# Nanobody recognition of a DUF5675 domain

The target is a DUF5675 domain-containing protein from Gammaproteobacteria, and the sequence used here may represent a single domain of it. The site of interest consists mainly of β-strands, with adjoining loops, and presents a mixture of aromatic, aliphatic and charged side chains.

Target sequence: MVELERWAYTPVGVFGTLRIGRWSCYTVERPWAGNRPNVSCIPEGVYPLRMRRSGVVTRSTGGEYQEGWEVCDVPGRTFIMLHPANTMDDLEGCIGPGEDIGVVRGKWSVTHSRAAFRELMDQLDERDEWTLDIRPFRVQWP

Starting nanobody (VHH): EVQLVESGGGVVQPGGSLRLSCVASRITLSDSNVAWYRQTPGNQRDWLATILANGATLYADSVKGRFTVSRDNAKNTVYLQMNSLRPEDTALYYCRDLKRPYWGQGTLVTVSS

Computed backbone of the complex, before any changes:
């Protein structure tokens, strides 16, 4: 299980923490805009992850990777990838990992996104089945 | 073990102010992105504000202009200054390092006339 907890909803991005067991990183996504393709982050939900070839992964990693994890079965959306990105402007609905939060070109961002992506790829063994659980940062009291 | 301890809650009248404190052990808060949350009865924890390691701040729309988050690195402490408090601000308040899954006991803020 991969968990994404979205903890900030801002006009310049949605920020969260992605967690796989004991490992974690920060994320950036586009603001919610009604699940509109190429504009909005994807809805909250639980989605299968599948490895696939991706041009955006190839370009954003400088060719270090040619495949990445697709977030599948998203209503009304296709080709939603986890890939390096620093700000919402680098995304059209995909999820950009980072080692920290910062400011890039005057916008709130994640930083060291390629390094975080490399670590993320190391966590997700492609022989295993993975799901992504996206939720707001709301935890029921025990 | 890592522990974040919230304090400074209490009973205050509408329009009043409180300053909450978040003190850490075993981690250096100056290197951390720390956020404040609150939980109202029967509900989940809601994000309020974040202070980044570099000192920059983010706020939820519901508290922007009324709440201010700050850090004192010498005391390894993060603060939440709450002004113009309303009855709907009544909640348990928590701080959290955004990279770690720890929750403290929280500090109770009650706003009532």
């Amino acid at each position: 299980m991969v968990e994404l907890e979205r903890w900030a909803y801002t006009p310049v991005g949605v920020f969260g923490t992605l967690r796989i067991g004991r490992w974690s990183c920060y994320t950036v996504e586009r603001p919610w805009a009604g699940n509109r393709p190429n504009v909005s982050c994807i809805p909250e939900g639980v989605y299968p992850l599948r490895m696939r070839r991706s041009g955006v992964v190839t370009r954003s990693t400088g060719g270090e990777y040619q495949e990445g994890w697709e977030v599948c079965d998203v209503p009304g959306r296709t080709f939603i990838m986890l890939h390096p990105a620093n700000t919402m402007d680098d995304l059209e609905g995909c999820i950009g990992p980072g080692e920290d939060i910062g400011v890039v070109r005057g916008k709130w961002s994640v930083t060291h996104s390629r390094a975080a992506f490399r670590e993320l790829m190391d966590q997700l063994d492609e022989r295993d089945e993975w799901t992504l659980d996206i939720r707001p940062f709301r935890v029921q009291w025990p | 073990e890592v522990q974040l301890v919230e304090s400074g809650g209490g009973v205050v009248q509408p329009g009043g102010s409180l300053r909450l404190s978040c003190v850490a052990s075993r981690i250096t808060l100056s290197d951390s992105n720390v956020a404040w949350y609150r939980q109202t009865p029967g509900n989940q924890r809601d994000w309020l504000a974040t202070i980044l390691a570099n000192g920059a701040t983010l706020y939820a729309d519901s508290v922007k202009g009324r709440f201010t988050v700050s850090r004192d690195n010498a005391k390894n402490t993060v603060y939440l200054q709450m002004n113009s408090l309303r009855p709907e601000d009544t909640a348990l308040y928590y701080c959290r390092d955004l990279k770690r899954p720890y929750w403290g006991q929280g500090t109770l803020v009650t706003v009532s006339s």

All structures and effects on binding described here are computed, and none is measured. Residues are numbered sequentially along each chain, without an antibody numbering scheme. Each variant is built on and compared with the template, meaning the best design so far.

## The CDR surface

On the starting design, the CDR3 substitution R96W leaves the predicted likelihood of binding about the same, and it is not kept. The model cannot place the nanobody reliably with either the charged arginine or the aromatic tryptophan, so there are no dependable contacts to compare.

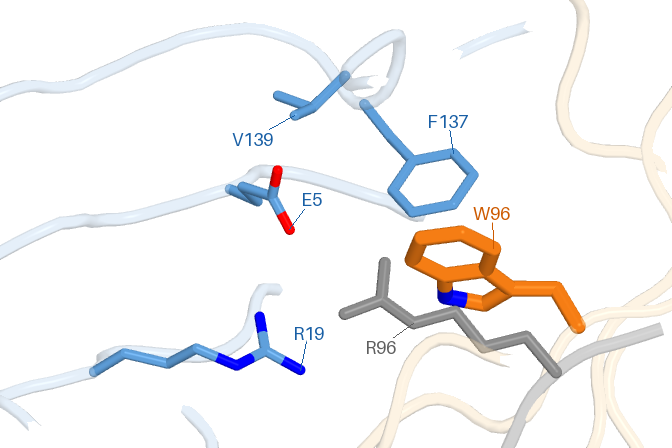
R96W with target E5, R19, F137 and V139, showing the old side chain in gray, the new one in orange and target residues in blue. Here and below, any dashes link polar atoms that lie close in one sampled model; only those that persist from model to model count as bonds in the text.

N33V/L58T is less likely to bind, by the model. CDR1 gives up a hydrogen-bonding amide, while CDR2 exchanges leucine for a smaller, more polar residue. The binding mode remains uncertain, and neither substitution can be singled out.

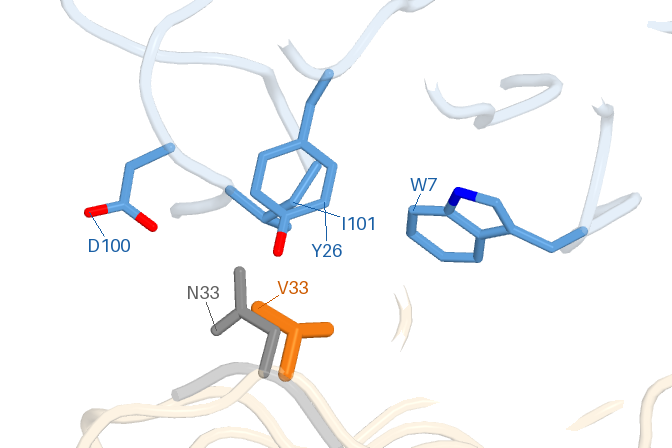
N33V with target W7, Y26, D100 and I101.

L98R alone also lowers the modelled chance of binding. It puts a positive charge in place of a hydrophobic CDR3 side chain, which may remove a useful nonpolar surface, although no trustworthy pose supports that reading.

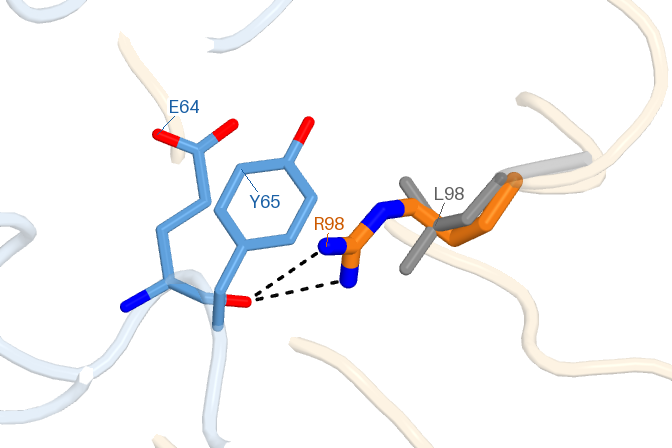
L98R with target E64 and Y65, the old binder superimposed on the new pose.

With L52Y/R96K, binding is again predicted to be less likely. A large phenolic ring enters CDR2, and position 96 keeps its charge but loses the guanidinium group. The placement is too uncertain to show which matters.

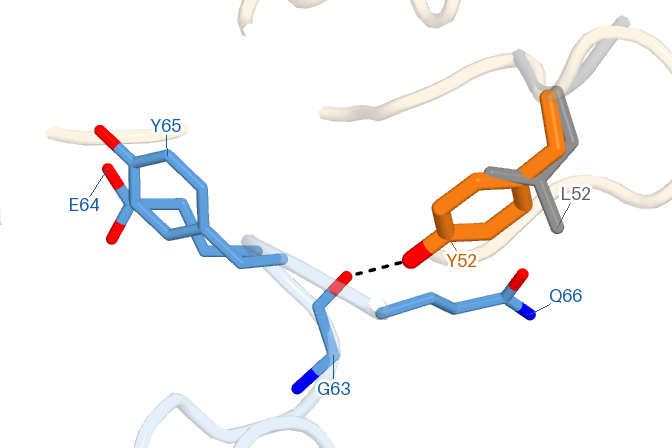
L52Y with target G63, E64, Y65 and Q66, the old binder superimposed on the new pose.

The model rates N33K/R100N as less likely to bind than the template. The pair effectively moves a positive charge from CDR3 to CDR1, without establishing a definite orientation on the target.

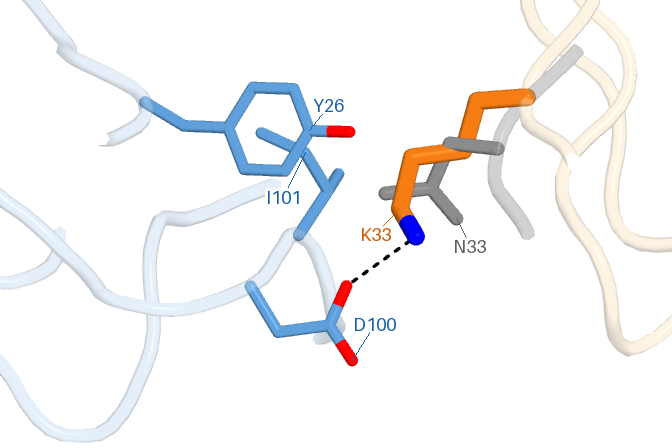
N33K with target Y26, D100 and I101.

L52F/L98G likewise makes predicted binding less likely. It adds aromatic bulk to CDR2 and removes a CDR3 side chain altogether. Glycine may loosen that loop, but the complex is too poorly defined to tell.

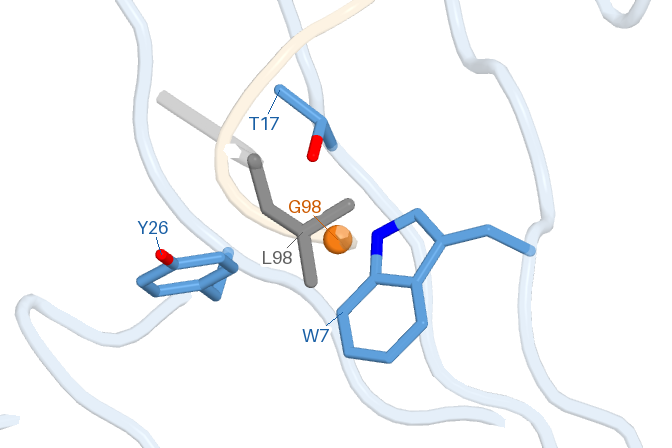
L98G with target W7, T17 and Y26.

L52V/L98I is also less likely to bind in the model, so the starting design remains the template. Both positions stay aliphatic but become β-branched, bringing bulk closer to the backbone. No reliable contacts emerge to explain the decline.

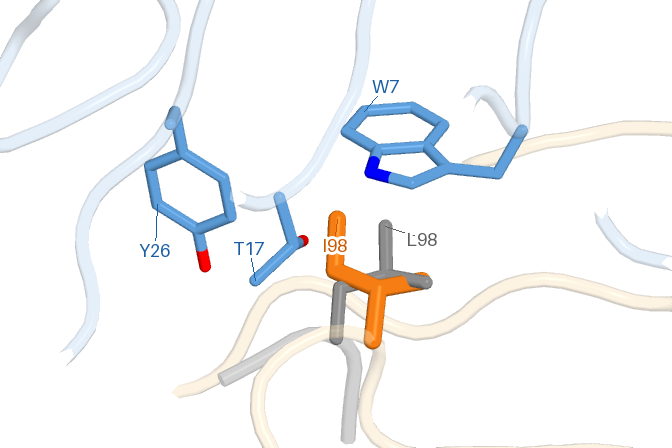
L98I with target W7, T17 and Y26.

## CDR2 and CDR3 along the target strands

L52I/P101V is more likely to bind, by the model, and becomes the template. The nanobody now adopts a credible pose. In CDR2, I52 rests against target I101, G102 and W108, a nonpolar patch suited to a branched hydrocarbon, while V101 in CDR3 lies against target R19. Isoleucine may fit the patch better than leucine, and replacing proline may free the CDR3 backbone, but this variant does not separate the two effects.

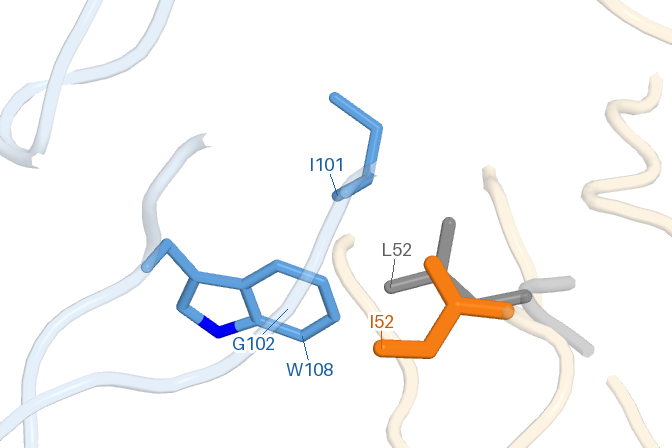
L52I with target I101, G102 and W108.

Adding L29V/K99R raises the predicted likelihood of binding further, and both substitutions are carried forward. Position 29 in CDR1 has no persistent target contact before or after. In CDR3, K99 lies against target S24 and Y26 and hydrogen-bonds through its backbone to target R19. R99 retains the R19 and Y26 interactions and adds a hydrogen bond to the backbone of target E99, while framework L92 loses contact with target W141. Arginine's longer reach and additional donors plausibly explain the gain, though an indirect contribution from V29 is possible.

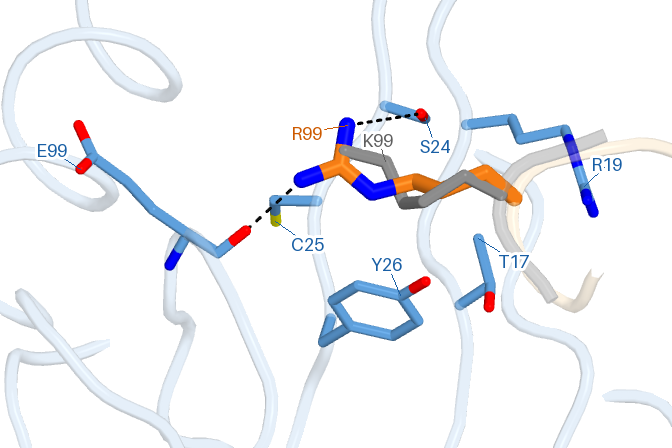
K99R with target R19, S24, Y26 and E99.

L58N/L98F is far less likely to bind, according to the model. In the template, L58 contacts target T10 and W108, while L98 sits against target W7 and hydrogen-bonds through its backbone to target T17. The variant no longer has a dependable pose. A polar amide may be a poor partner for W108, and a rigid phenyl ring may not fit beside W7.

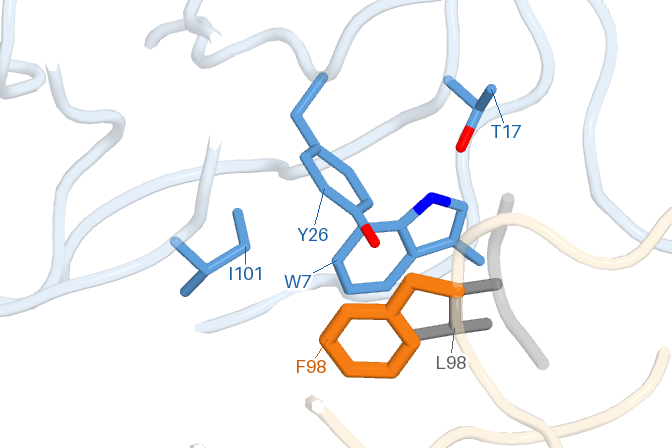
L98F with target W7, T17, Y26 and I101.

R96G/L98R sharply reduces the modelled chance of binding and also leaves the pose unresolved. The template's R96 forms a salt bridge with target E5, despite lying near the like charge of target R19. Glycine cannot make that bridge, and arginine at 98 puts a charge where leucine met target W7. Either loss could be responsible.

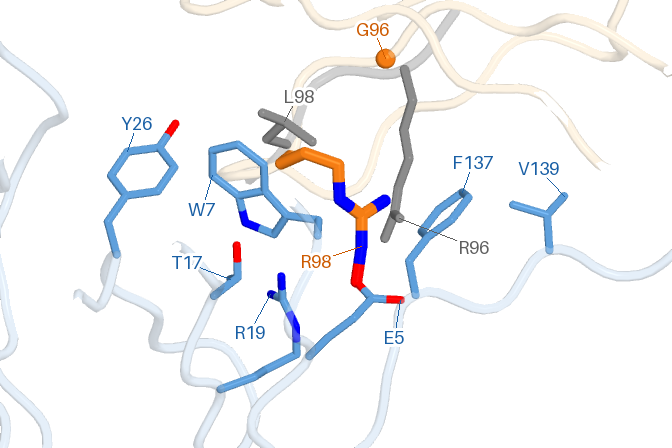
R96G/L98R with target E5, W7, T17 and R19.

For I52V/R99L, the model finds binding much less likely. The smaller V52 still touches target I101 and W108 but no longer reaches G102. L99 lies against target S24, C25 and Y26, without the hydrogen bonds that R99 made to target R19 and E99. Nonpolar contact at 99 may be a poor replacement for those bonds, although the reduced packing at 52 could also contribute.

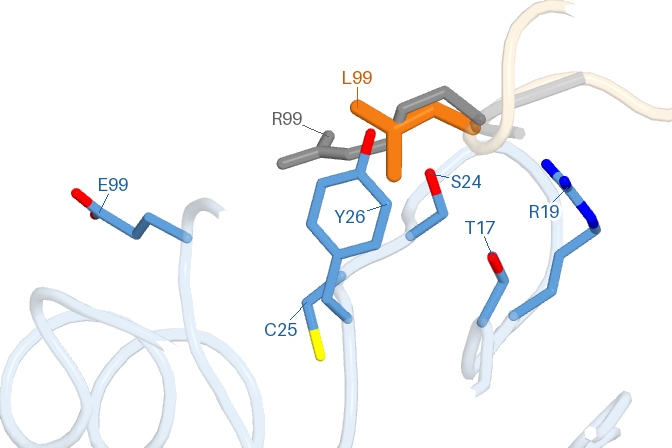
R99L with target R19, S24, C25, Y26 and E99.

## Around target W7 and W108

The CDR2 substitution T50S makes the nanobody far less likely to bind in the model. T50 is seated against target W7, whereas serine, lacking the methyl group, only grazes it. Binder R99 gains a hydrogen bond to the backbone of target S24, which does not compensate. Because the substitution is made alone, it suggests that even a small nonpolar contact with this indole matters considerably.

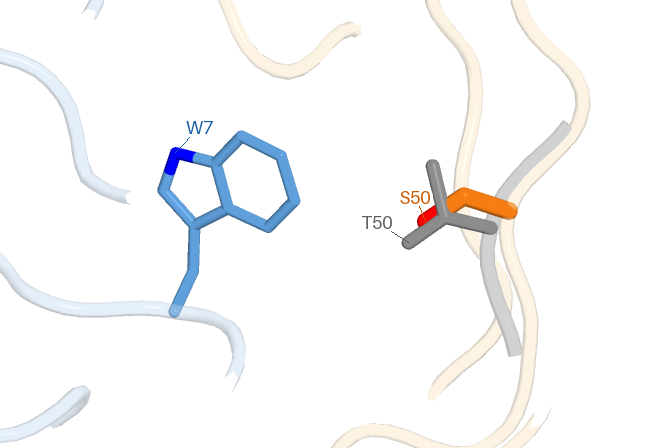
T50S with target W7.

Predicted binding becomes much less likely with L58R/R99H, and the model loses its hold on the pose. Arginine brings a charge to the position that contacted target T10 and W108. Histidine at 99 is shorter than arginine and mostly neutral, so it probably cannot span the distance to the backbone of target E99.

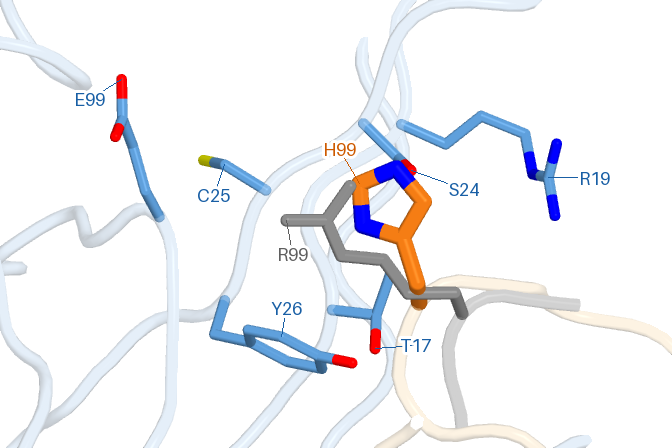
R99H with target R19, S24, Y26 and E99.

L58T/L98I is also far less likely to bind, by the model, and cannot be placed with confidence. Both leucines give way to β-branched residues. Threonine offers less nonpolar reach toward target W108, and isoleucine presents a different shape to target W7. Each appeared in an earlier unfavorable pair, but neither is tested alone.

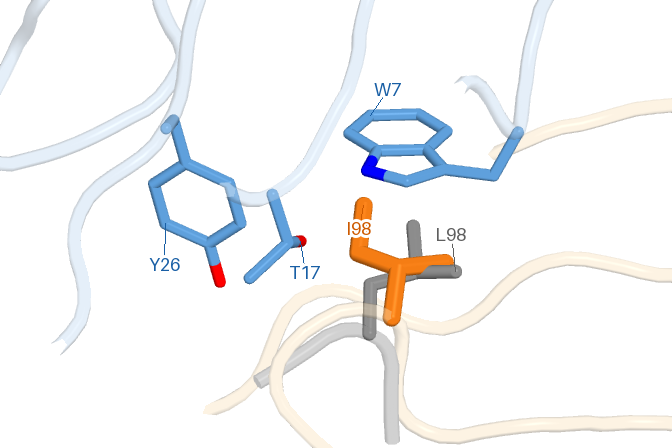
L98I with target W7, T17 and Y26.

T57V increases the computed likelihood of binding and is incorporated into the template. This CDR2 position only brushes target W108 with either side chain, so its own contacts do not explain the result. Nearby, binder L58 now meets target F15 as well as W108. Binder R99 gains a hydrogen bond to the backbone of target S24, and framework Q39 loses contact with target W141. Replacing a hydroxyl with a methyl may therefore act by subtly reseating CDR2. The S24 bond also appears with T50S, so it is not sufficient on its own.

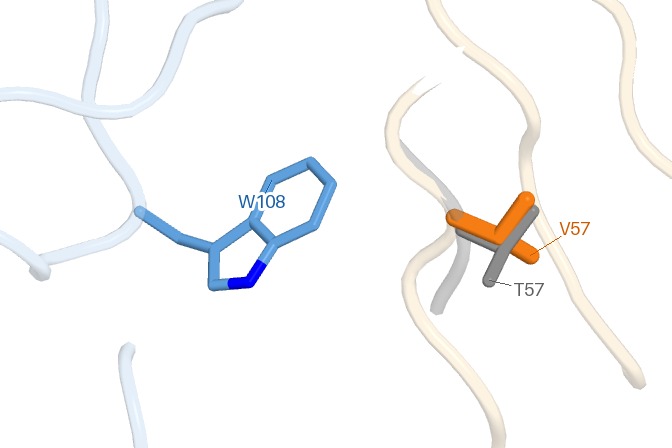
T57V with target W108.

On this template, L58F is predicted to be far less likely to bind. Leucine contacts both target F15 and W108, but phenylalanine keeps only W108, and framework R45 parts from target F137. That more distant loss suggests that accommodating the ring shifts the nanobody as a whole.

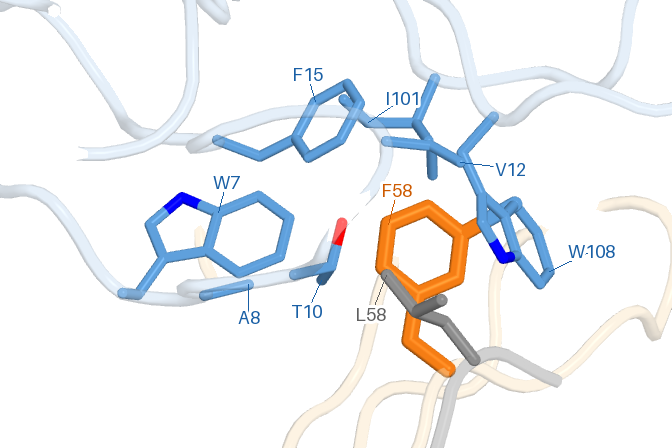
L58F with target T10, V12, F15 and W108.

L58Y similarly brings a large fall in the modelled chance of binding. Tyrosine touches target V103 and W108 but again misses F15. Binder Y37 and T50 gain contacts with target W7 and W108, respectively, while binder N33 and A56 lose their packing against target Y26 and W108. Both aromatic variants thus rearrange the interface, which suggests that position 58 depends on leucine's shape as well as its hydrophobicity.

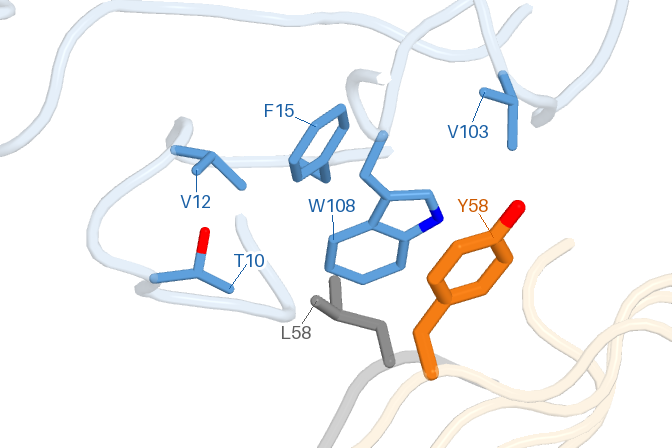
L58Y with target F15, V103 and W108.

## The interface as a whole

The best design carries L29V/L52I/T57V/K99R/P101V. By the model, it is far more likely to bind than the starting nanobody, and its interface is predicted with moderate confidence.

Final sequence: EVQLVESGGGVVQPGGSLRLSCVASRITVSDSNVAWYRQTPGNQRDWLATIIANGAVLYADSVKGRFTVSRDNAKNTVYLQMNSLRPEDTALYYCRDLRRVYWGQGTLVTVSS

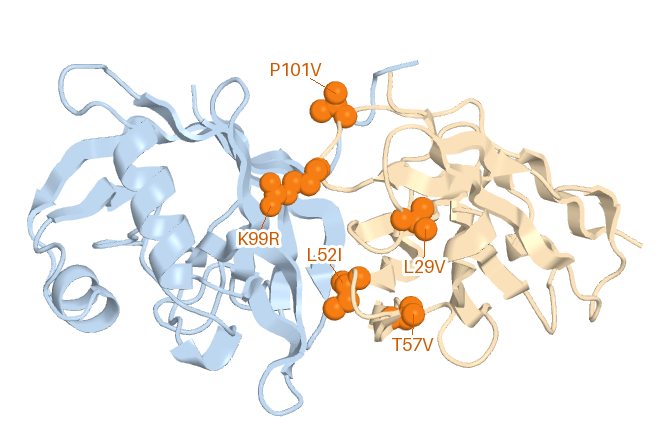
The final complex, with the target in pale blue, the binder in pale orange and side chains that differ from the start as orange spheres.

The predictions favor closely fitting aliphatic groups around the target's two tryptophans, W7 and W108. Binder T50 and L98 cover W7, while I52, A56 and L58 gather around W108, with I52 extending to target I101 and G102 and L58 to target F15. Valine is preferred to threonine at 57, apparently for indirect reasons.

The favored polar contacts come largely from CDR3. Arginine at 96 pairs with target E5, arginine at 99 donates hydrogen bonds to the backbone of target S24 and E99, and the main chain of binder residues 98 and 99 bonds to target T17 and R19. Binder V101 rests against that same R19, and N33 in CDR1 hydrogen-bonds to target Y26 and D100. The framework completes the interface, although these positions are untested: Y37, R45 and W103 meet target F137, and W47 meets target A8 and T10.

The predictions most directly disfavor an aromatic ring at 58, loss of the threonine methyl at 50 and arginine at 98. Paired substitutions also argue, less specifically, against polar or charged residues at 58, other replacements of L98, and shorter side chains at 52, 96 or 99. On this surface, the model appears to reward precise side-chain shape and hydrogen-bonding reach over added bulk.